# Editing a minibinder against NLP effector protein 3

How does a small protein grip a site where acidic side chains, exposed backbone and greasy loops sit side by side? Polar groups need new partners when they lose their water, while hydrophobic ones need a close-fitting cover. That is the problem posed by this site on NLP effector protein 3 from Phytophthora capsici.

Target: GTIDHNQVVPFAQPEATTISQKAAIKFKPQIHITNGCHPYPAVNEAGETSGGLKTSGAPSSSCKGSGWGSQVYGRSTWYNGKWAIMYSWYFPKDSPSTGLGHRHDWEHVVVWIDNPDVANPTILAASPSAHSGYSFYAPPSSDSVGGTSVKVNYESNWPINHALDMTSKSGETQDLIMWDQLTDEARAGLNSADFGDTFAPFTDDNFKTALGKAWPF

Starting binder: GSLKGQFKDPTDEDLPKNLARFEAWKRSLYDSGDISAEDQAKIDMFEQAYADYLEERARNERRGGRR

The predicted pose of the binder on its target:
Amino acid sequence: GTIDHNQVVPFAQPEATTISQKAAIKFKPQIHITNGCHPYPAVNEAGETSGGLKTSGAPSSSCKGSGWGSQVYGRSTWYNGKWAIMYSWYFPKDSPSTGLGHRHDWEHVVVWIDNPDVANPTILAASPSAHSGYSFYAPPSSDSVGGTSVKVNYESNWPINHALDMTSKSGETQDLIMWDQLTDEARAGLNSADFGDTFAPFTDDNFKTALGKAWPF
Amino acid sequence: GSLKGQFKDPTDEDLPKNLARFEAWKRSLYDSGDISAEDQAKIDMFEQAYADYLEERARNERRGGRR
């Protein structure tokens, strides 16, 4: 079922125990918020999902951050010989101005690395989401990477709703929870949720299709 | 967000205001005679999203409205 957007309790970032989980923490992106909502948790441990917000107020109204904390969601796999780490953020609404836009927003970046099981994996590419498509950077510019973290910007350029792009601006990080670290209930909740005109890209029905579209090589 | 979602959560009082603001902005750009490729792309995307919204609304009205 759904609950109010500000009542969703996030998952604390667990200690990484697998190679894939360690790589996901190492390469966790920064996100800079130019305007609109800040990232919110989308699902709690019981599988309840966020009801989101109408676009009836200002673009950032009631979504400048949850008192419970923020979340980034991860899922990774080998894809055509590259290791793909998809990092996804949820926002309760996507509004360029009062009355425009839609409830819920999911945005993601796919970070492509060569091999998570070596001492210093290399970022081969980054593919931030933009309006049901992607921008492609193979490799991303050095200015858009801080250490091992790609930097993305969440921005609406009025009158058009939000997209991600790469940026040289530093951003914040959120607690990471990987798909395999979620509870069974949270995975079921995300797999079955109706987010309207947007969708969580890392669910079982969406993950491989999104990677195919995000493929930059 | 999806461009198809650009008009999915309107209020009846906000939609005319947003359309008027958009049209005024578009007119000011055309009157200037100096429209950037970026601004032209925004105009095209917004107008396509609005056309899609009107088509969907017309379809829903034929089916008896909200379901």
């Amino acid at each position: 079922g759904t609950i109010d957007h500000n009542q969703v309790v996030p998952f604390a970032q667990p200690e990484a125990t697998t190679i894939s989980q360690k790589a996901a923490i190492k390469f966790k992106p920064q996100i800079h918020i130019t305007n609109g909502c800040h990232p919110y948790p989308a699902v709690n441990e019981a599988g309840e999902t966020s009801g989101g917000l109408k676009t009836s107020g200002a673009p950032s109204s009631s979504c400048k951050g949850s008192g419970w904390g923020s979340q980034v969601y991860g899922r990774s796999t080998w894809y055509n010989g590259k290791w793909a780490i998809m990092y996804s953020w949820y926002f309760p609404k996507d509004s360029p101005s009062t009355g425009l836009g839609h409830r819920h927003d999911w945005e993601h970046v796919v970070v492509w690395i060569d091999n998570p099981d070596v001492a210093n994996p290399t970022i081969l590419a980054a593919s931030p989401s933009a309006h049901s498509g992607y921008s492609f950077y193979a490799p991303p510019s050095s200015d858009s990477v801080g250490g091992t973290s790609v930097k993305v910007n969440y921005e609406s350029n009025w009158p058009i709703n939000h997209a991600l792009d790469m940026t040289s601006k530093s951003g914040e990080t959120q607690d990471l929870i990987m798909w395999d670290q979620l509870t069974d209930e949270a995975r079921a909740g995300l797999n079955s949720a109706d987010f309207g005109d947007t969708f969580a890209p890392f669910t079982d029905d969406n993950f491989k299709t999104a990677l195919g579209k995000a493929w930059p090589f | 967000g999806s461009l198809k979602g650009q008009f999915k959560d309107p209020t009846d009082e906000d939609l005319p205001k947003n359309l008027a603001r958009f049209e005024a902005w578009k007119r000011s750009l055309y009157d200037s005679g100096d429209i950037s490729a970026e601004d032209q792309a925004k105009i095209d995307m917004f107008e396509q999203a609005y056309a899609d919204y009107l088509e969907e609304r017309a379809r829903n009205e034929r089916r008896g409205g909200r379901r």

The 67-residue binder has an N-terminal loop followed by two helices. The backbone of its G1 hydrogen-bonds to target D94, D105, E107, H131 and H162. The loop then runs past target G101, and the helices cover target L100, W158, P159 and I160.

All structures and binding changes here are predicted, not measured. Each mutant is made from the running best, initially the starting binder.

## S2G, T11S, N18I and W25Y

Problem: Which label fits these edits: beneficial, detrimental or neutral?

Solution: Detrimental, the prediction says, so they are dropped. In the first helix, binder N18 hydrogen-bonds to target S97 and the T98 backbone. Isoleucine rests against target G99 and L100, but its side chain cannot form those bonds. Binder Y25, smaller than tryptophan, keeps target W158 and loses P159. Either loss could contribute.

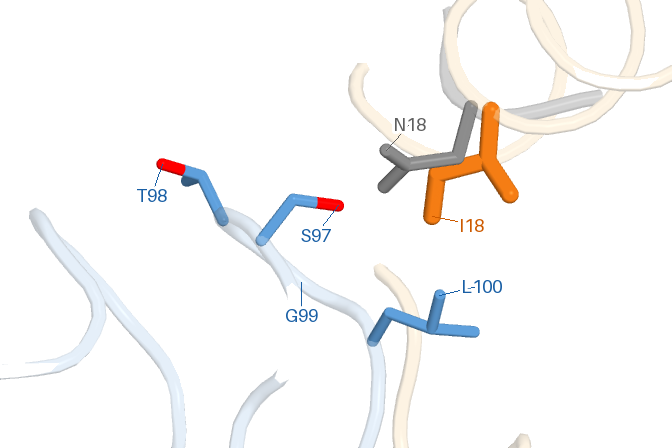
N18I beside target S97, T98, G99 and L100, with the old side chain gray, the new one orange and target residues blue. These views use one predicted model apiece and draw its polar contacts as dashes; the discussion ignores those that don't recur across predictions.

## G1N, Q6I and M45W

Problem: Compared with the running best, has binding improved?

Solution: No, predicted binding declines sharply, and the mutant is discarded. It cannot be placed reliably, so its contacts are unknown. Asparagine may crowd the tightly engaged binder G1 position, and isoleucine cannot reproduce the side-chain bonds from binder Q6 to the backbone of target P159 and N161. M45W also adds bulk where the binder meets target I160.

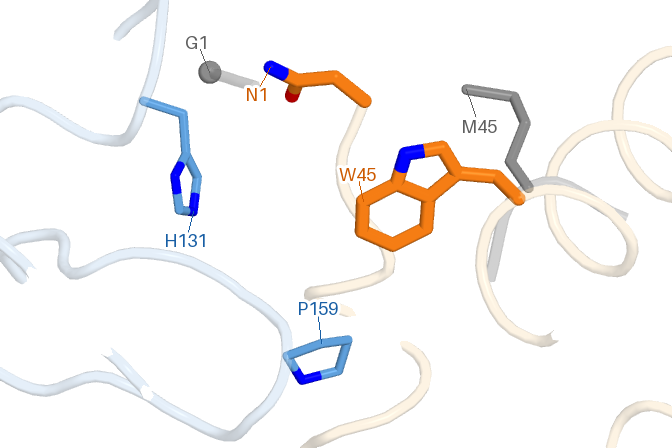
G1N and M45W with target H131 and P159, the old binder overlaid on the new pose.

## G5E, Q6F and D9E

Problem: Is this mutant an improvement or a regression?

Solution: A large predicted regression, so the starting binder stays. No trustworthy bound structure emerges. All three edits enlarge residues in the binder loop that follows target G101, and G5E also removes glycine's flexibility, so the loop may no longer fit.

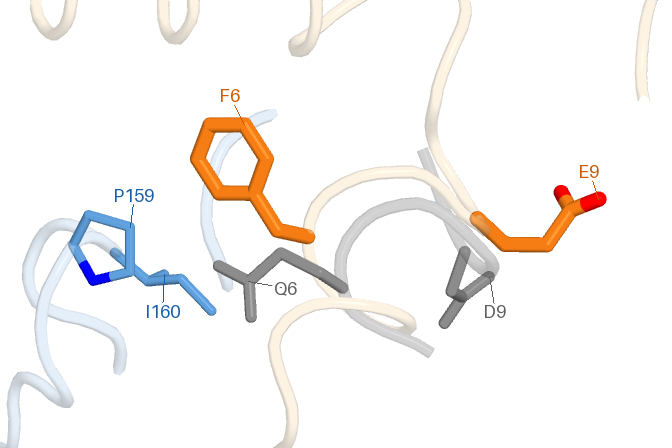
Q6F and D9E with target P159 and I160, the old binder overlaid on the new pose.

## K8E, P10I and K42R

Problem: What do these edits do to complex formation?

Solution: It is predicted to be favoured, and this mutant becomes the running best. Binder I10 settles against target G99, which proline only grazes. In the second helix, R42 keeps lysine's bond to the target W158 backbone and its contact with I160, while trading P159 for N157. Binder E8 gains a bond to the target R103 backbone, despite sitting near the similarly charged D197. The added packing and bonding may outweigh that repulsion, though no edit can be credited alone.

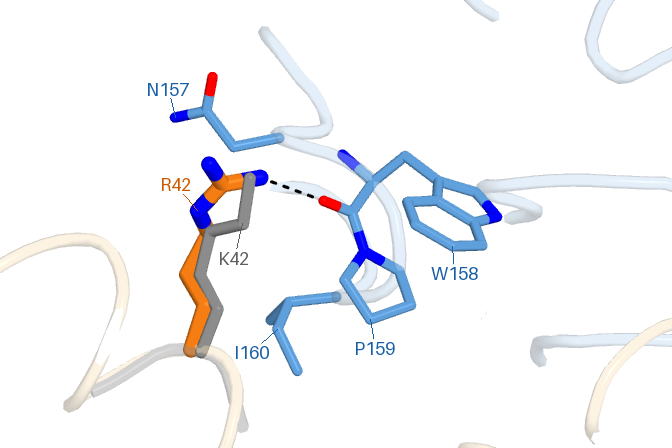
K42R with target N157, W158, P159 and I160.

## S2Q, D9W and E38N

Problem: Is this mutant a weaker or stronger partner?

Solution: Weaker, by prediction, and it is set aside. Binder Q2 and N38 gain hydrogen bonds to target S132 and N157, respectively. Binder W9 still touches target K54 but loses aspartate's bond to the T55 backbone. The new bonds may not repay the loss of a small polar residue in the loop.

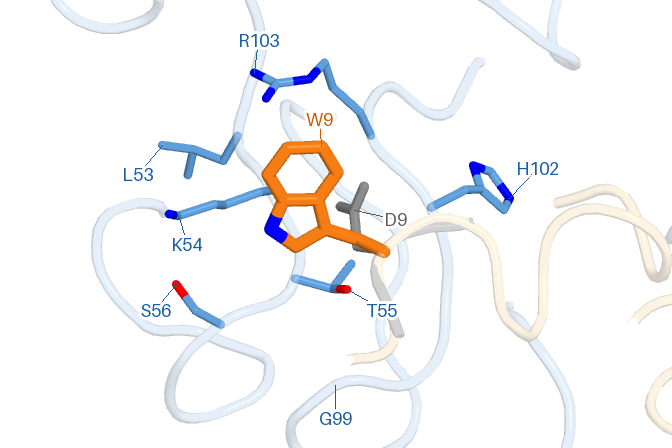
D9W with target K54, T55, G99, H102 and R103.

## G1N, D9W and R21I

Problem: Are these edits beneficial, detrimental or neutral?

Solution: Strongly detrimental in the model, and none is kept. The binder's position is too uncertain to read contacts from. In the running best, G1 bonds to the target's acidic cluster, D9 to the target T55 backbone, and R21 lies against target W158. Disturbing any of these could be costly.

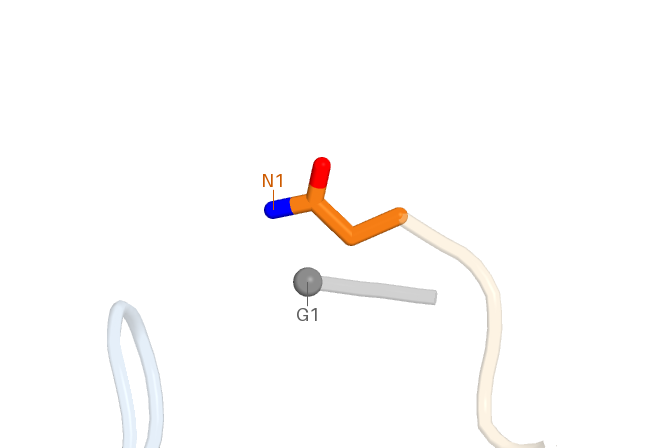
G1N, with the old binder overlaid on the new pose and no target residue close enough to draw.

## Q6M, T11S and E55V

Problem: Does this version bind better than the running best?

Solution: Yes, predicted binding improves slightly, and all three edits carry forward. Binder M6 gives up glutamine's side-chain bonds to target P159 and N161. It keeps the backbone bond to target G101, still lies against I160 and N161, and now reaches P96. A flexible, nonpolar chain plausibly suits that partly greasy spot. Binder positions 11 and 55 make no lasting target contact, but indirect effects remain possible.

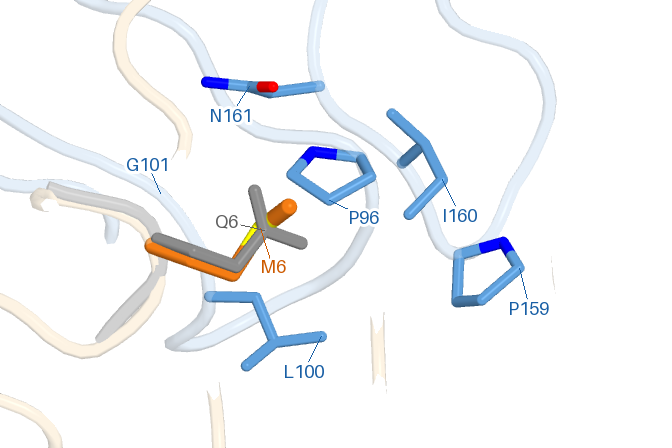
Q6M with target P96, L100, G101, P159, I160 and N161.

## K17A, S28E and Y53F

Problem: In binding terms, is this an improvement or a regression?

Solution: Neither; it is predicted to perform on par, and the running best stands. These helix positions have no persistent contact with the target before or after editing. Binder E8 loses its bond to the target R103 backbone without an evident penalty.

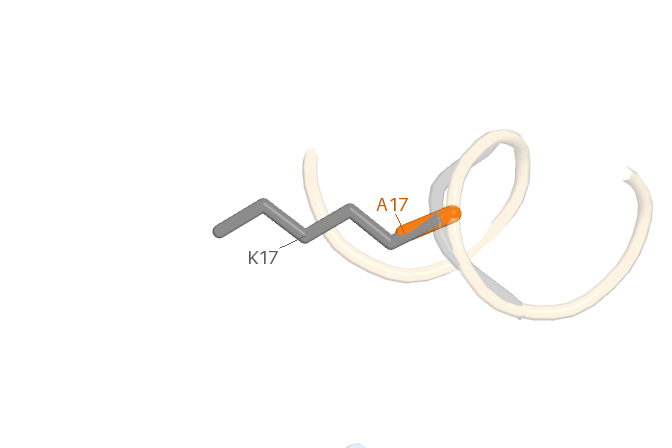
K17A, with no target residue close enough to draw.

## S28E, Y53F and R63T

Problem: How does complex formation respond to these edits?

Solution: It is predicted to be essentially unaffected, so the mutant is not adopted. Again, none of the edited helix residues engages the target. A new bond from binder S2 to the target D197 backbone brings no clear benefit.

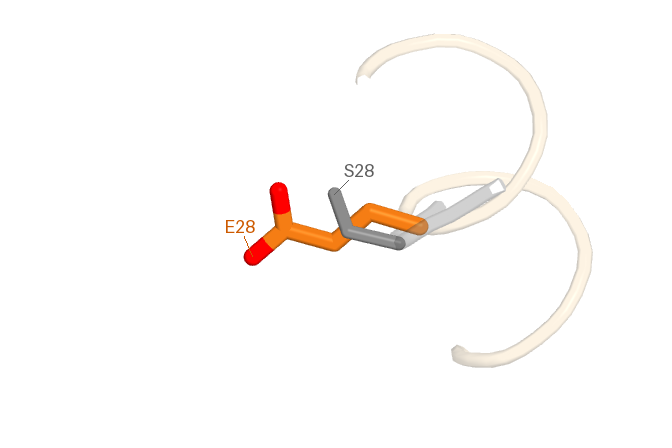
S28E, with no target residue within drawing range.

## K17A, R63T and G65R

Problem: Do these edits make a weaker or stronger partner?

Solution: Neither, as modelled, and the running best is unchanged. The edited positions stay off the interface. Binder R67 gains a salt bridge to target D197, but a charge pair at a chain's end may be worth little in competition with water.

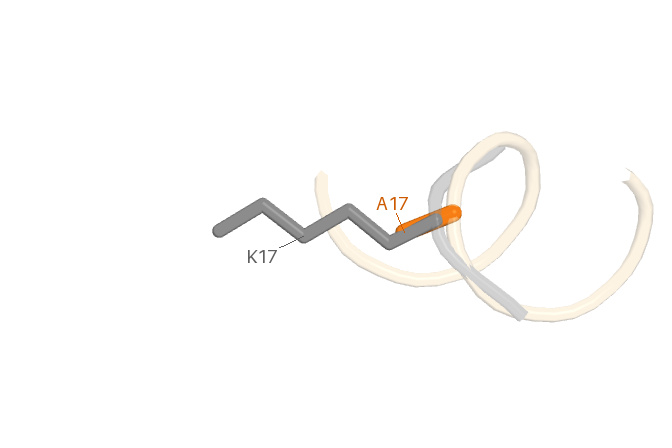
K17A, with no target residue near enough to show.

## P16A, S28E, Y53F and G65R

Problem: Is this set best called beneficial, detrimental or neutral?

Solution: Slightly beneficial, by prediction, and it becomes the running best. None of these positions holds a target contact, so contacts do not explain the gain. Only P16A is absent from the preceding neutral mutants. Alanine may steady the binder's first helix better than proline, but that edit is not tested alone.

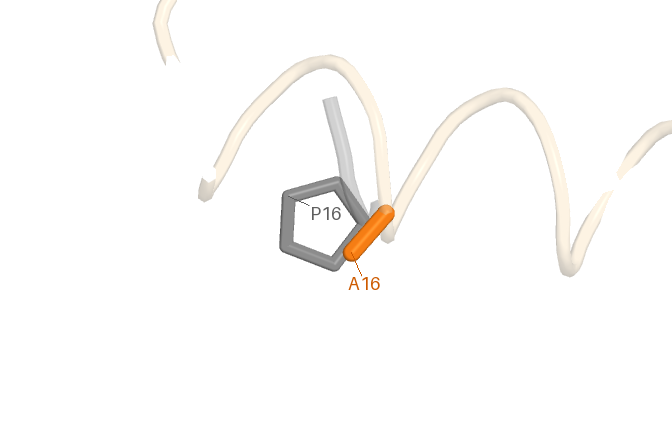
P16A, with no target residue close enough to draw.

## E8H, D14L and W25M

Problem: Has binding improved over the running best?

Solution: No, computed binding falls steeply, and the edits are dropped. Without a dependable pose, only the old contacts offer clues. Binder E8 bonds to the target R103 backbone, D14 touches target G99, and W25 spans target W158 and P159. Methionine may be a poor substitute for that broad ring.

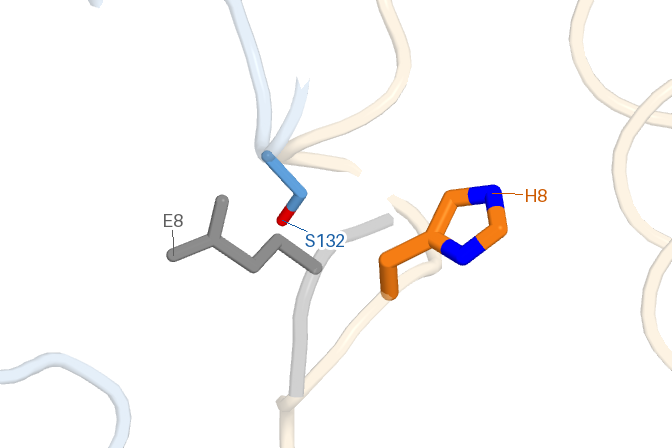
E8H with target S132, the old binder overlaid on the new pose.

## M6Q, E8S, S11T and K17A

Problem: Is this an improvement or a regression relative to the running best?

Solution: Neither; predicted binding is about level, and the running best stays. Binder Q6 recovers its bonds to target P159 and N161 but loses P96. Binder S8 gives up the bond to target R103 and replaces the repulsion with D197 by a hydrogen bond. These trades may roughly cancel, suggesting that both positions accept more than one chemistry.

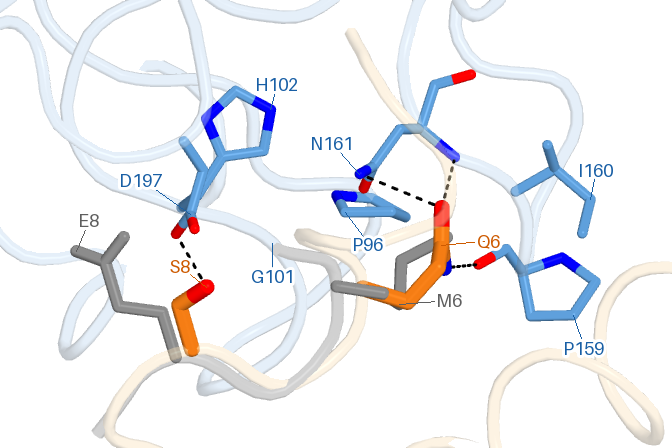
M6Q and E8S with target P96, G101, H102, P159, I160, N161 and D197.

## K4L, M6L and R42K

Problem: Is this version a weaker or stronger partner for the target?

Solution: Weaker, in the model, so it is not kept. Binder L4 only brushes target D197, an acid that should prefer lysine. Binder L6 exchanges target I160 for L100, and K42 exchanges target N157 for P159. Any of these shifts might account for the decline.

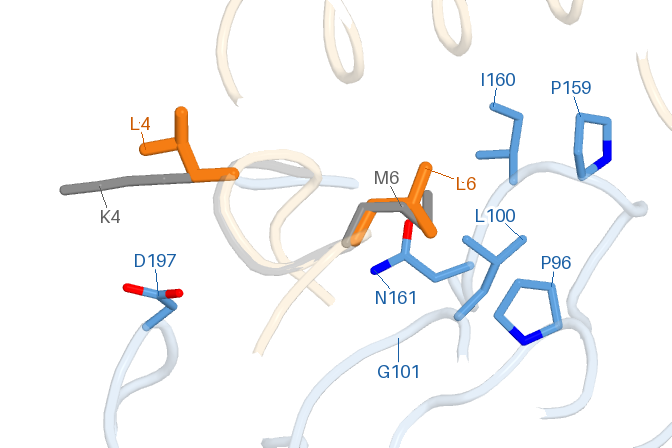
M6L and K4L with target P96, L100, G101, P159, I160, N161 and D197.

## L3H, K4L, G5E and R42K

Problem: What outcome do you predict for complex formation?

Solution: It is predicted to be strongly disfavoured, and the mutant is discarded. Binder E5 bonds to target H102 and the T198 backbone but puts a negative charge beside D197, just as K4L removes a positive neighbour. Binder H3 adds contact with target I160, K42 loses it, and G1 loses its bond to target D105. Repulsion and a disturbed N-terminus are plausible causes.

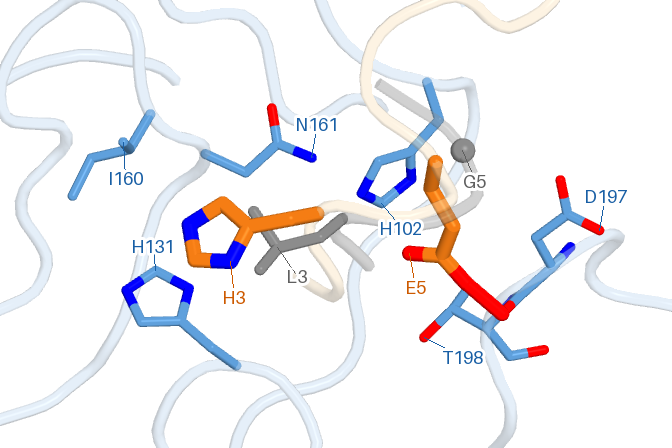
G5E and L3H with target H102, H131, I160, N161, D197 and T198.

## G1R, S2K and R42L

Problem: Beneficial, detrimental or neutral: which applies here?

Solution: Detrimental by a wide predicted margin, so the running best stands. Binder R1 loses all of glycine's bonds and lies instead along target A130, S132, G133 and Y134, while K2 moves to target S132. Arginine is probably too large for the original site. Binder L42 also forfeits the bond to the target W158 backbone.

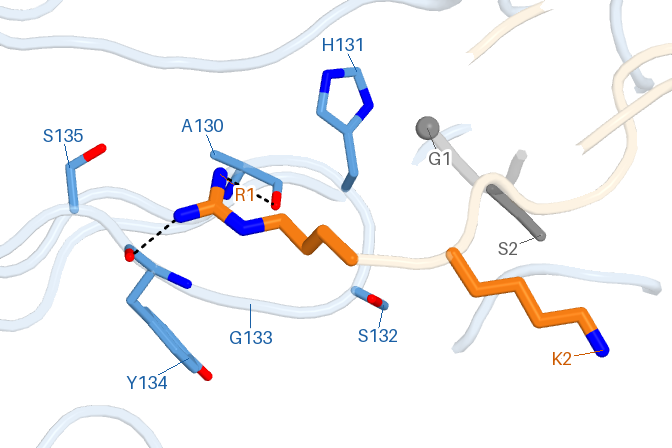
G1R and S2K with target A130 through S135, the old binder overlaid on the new pose.

## K8E, P10I, K42R, Q6M, T11S, E55V, P16A, S28E, Y53F and G65R together

The overall best design carries these edits. It is predicted to bind far better than the starting binder, and its interface is modelled with confidence.

Final binder: GSLKGMFEDISDEDLAKNLARFEAWKRELYDSGDISAEDQARIDMFEQAYADFLVERARNERRGRRR

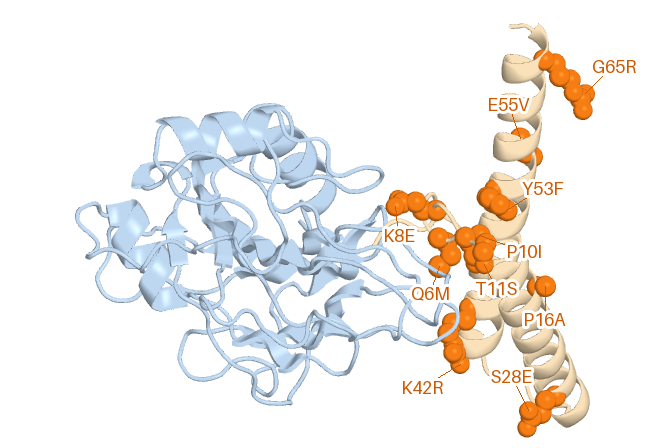
The final complex, with the target pale blue, the binder pale orange and side chains that differ from the start as orange spheres.

## What this target wants

Because the edits come in groups, preferences at single positions are inferences. The predictions favour glycine at binder position 1, with its backbone held by target D94, D105, E107, H131 and H162. Every mutant that replaces it fares far worse. Along the binder loop, they favour small residues at 2 and 5, lysine at 4 beside target D197, unbranched methionine or glutamine at 6, aspartate at 9, and isoleucine at 10 against target G99 and L100. Position 8 appears to accept glutamate or serine.

On the binder helices, the predictions favour polar N18 for target S97 and T98, and arginine at 42 for the target W158 backbone. Binder F22, W25, M45 and F46, with F7 from the loop, supply the hydrophobic cover for target L100 and W158 through I160.

They argue against added bulk at the binder's N-terminus, glutamate at 5 near target D197, branched or aromatic residues at 6, and a smaller side chain at 25. Edits away from the interface seem to shift predicted binding only slightly, if at all.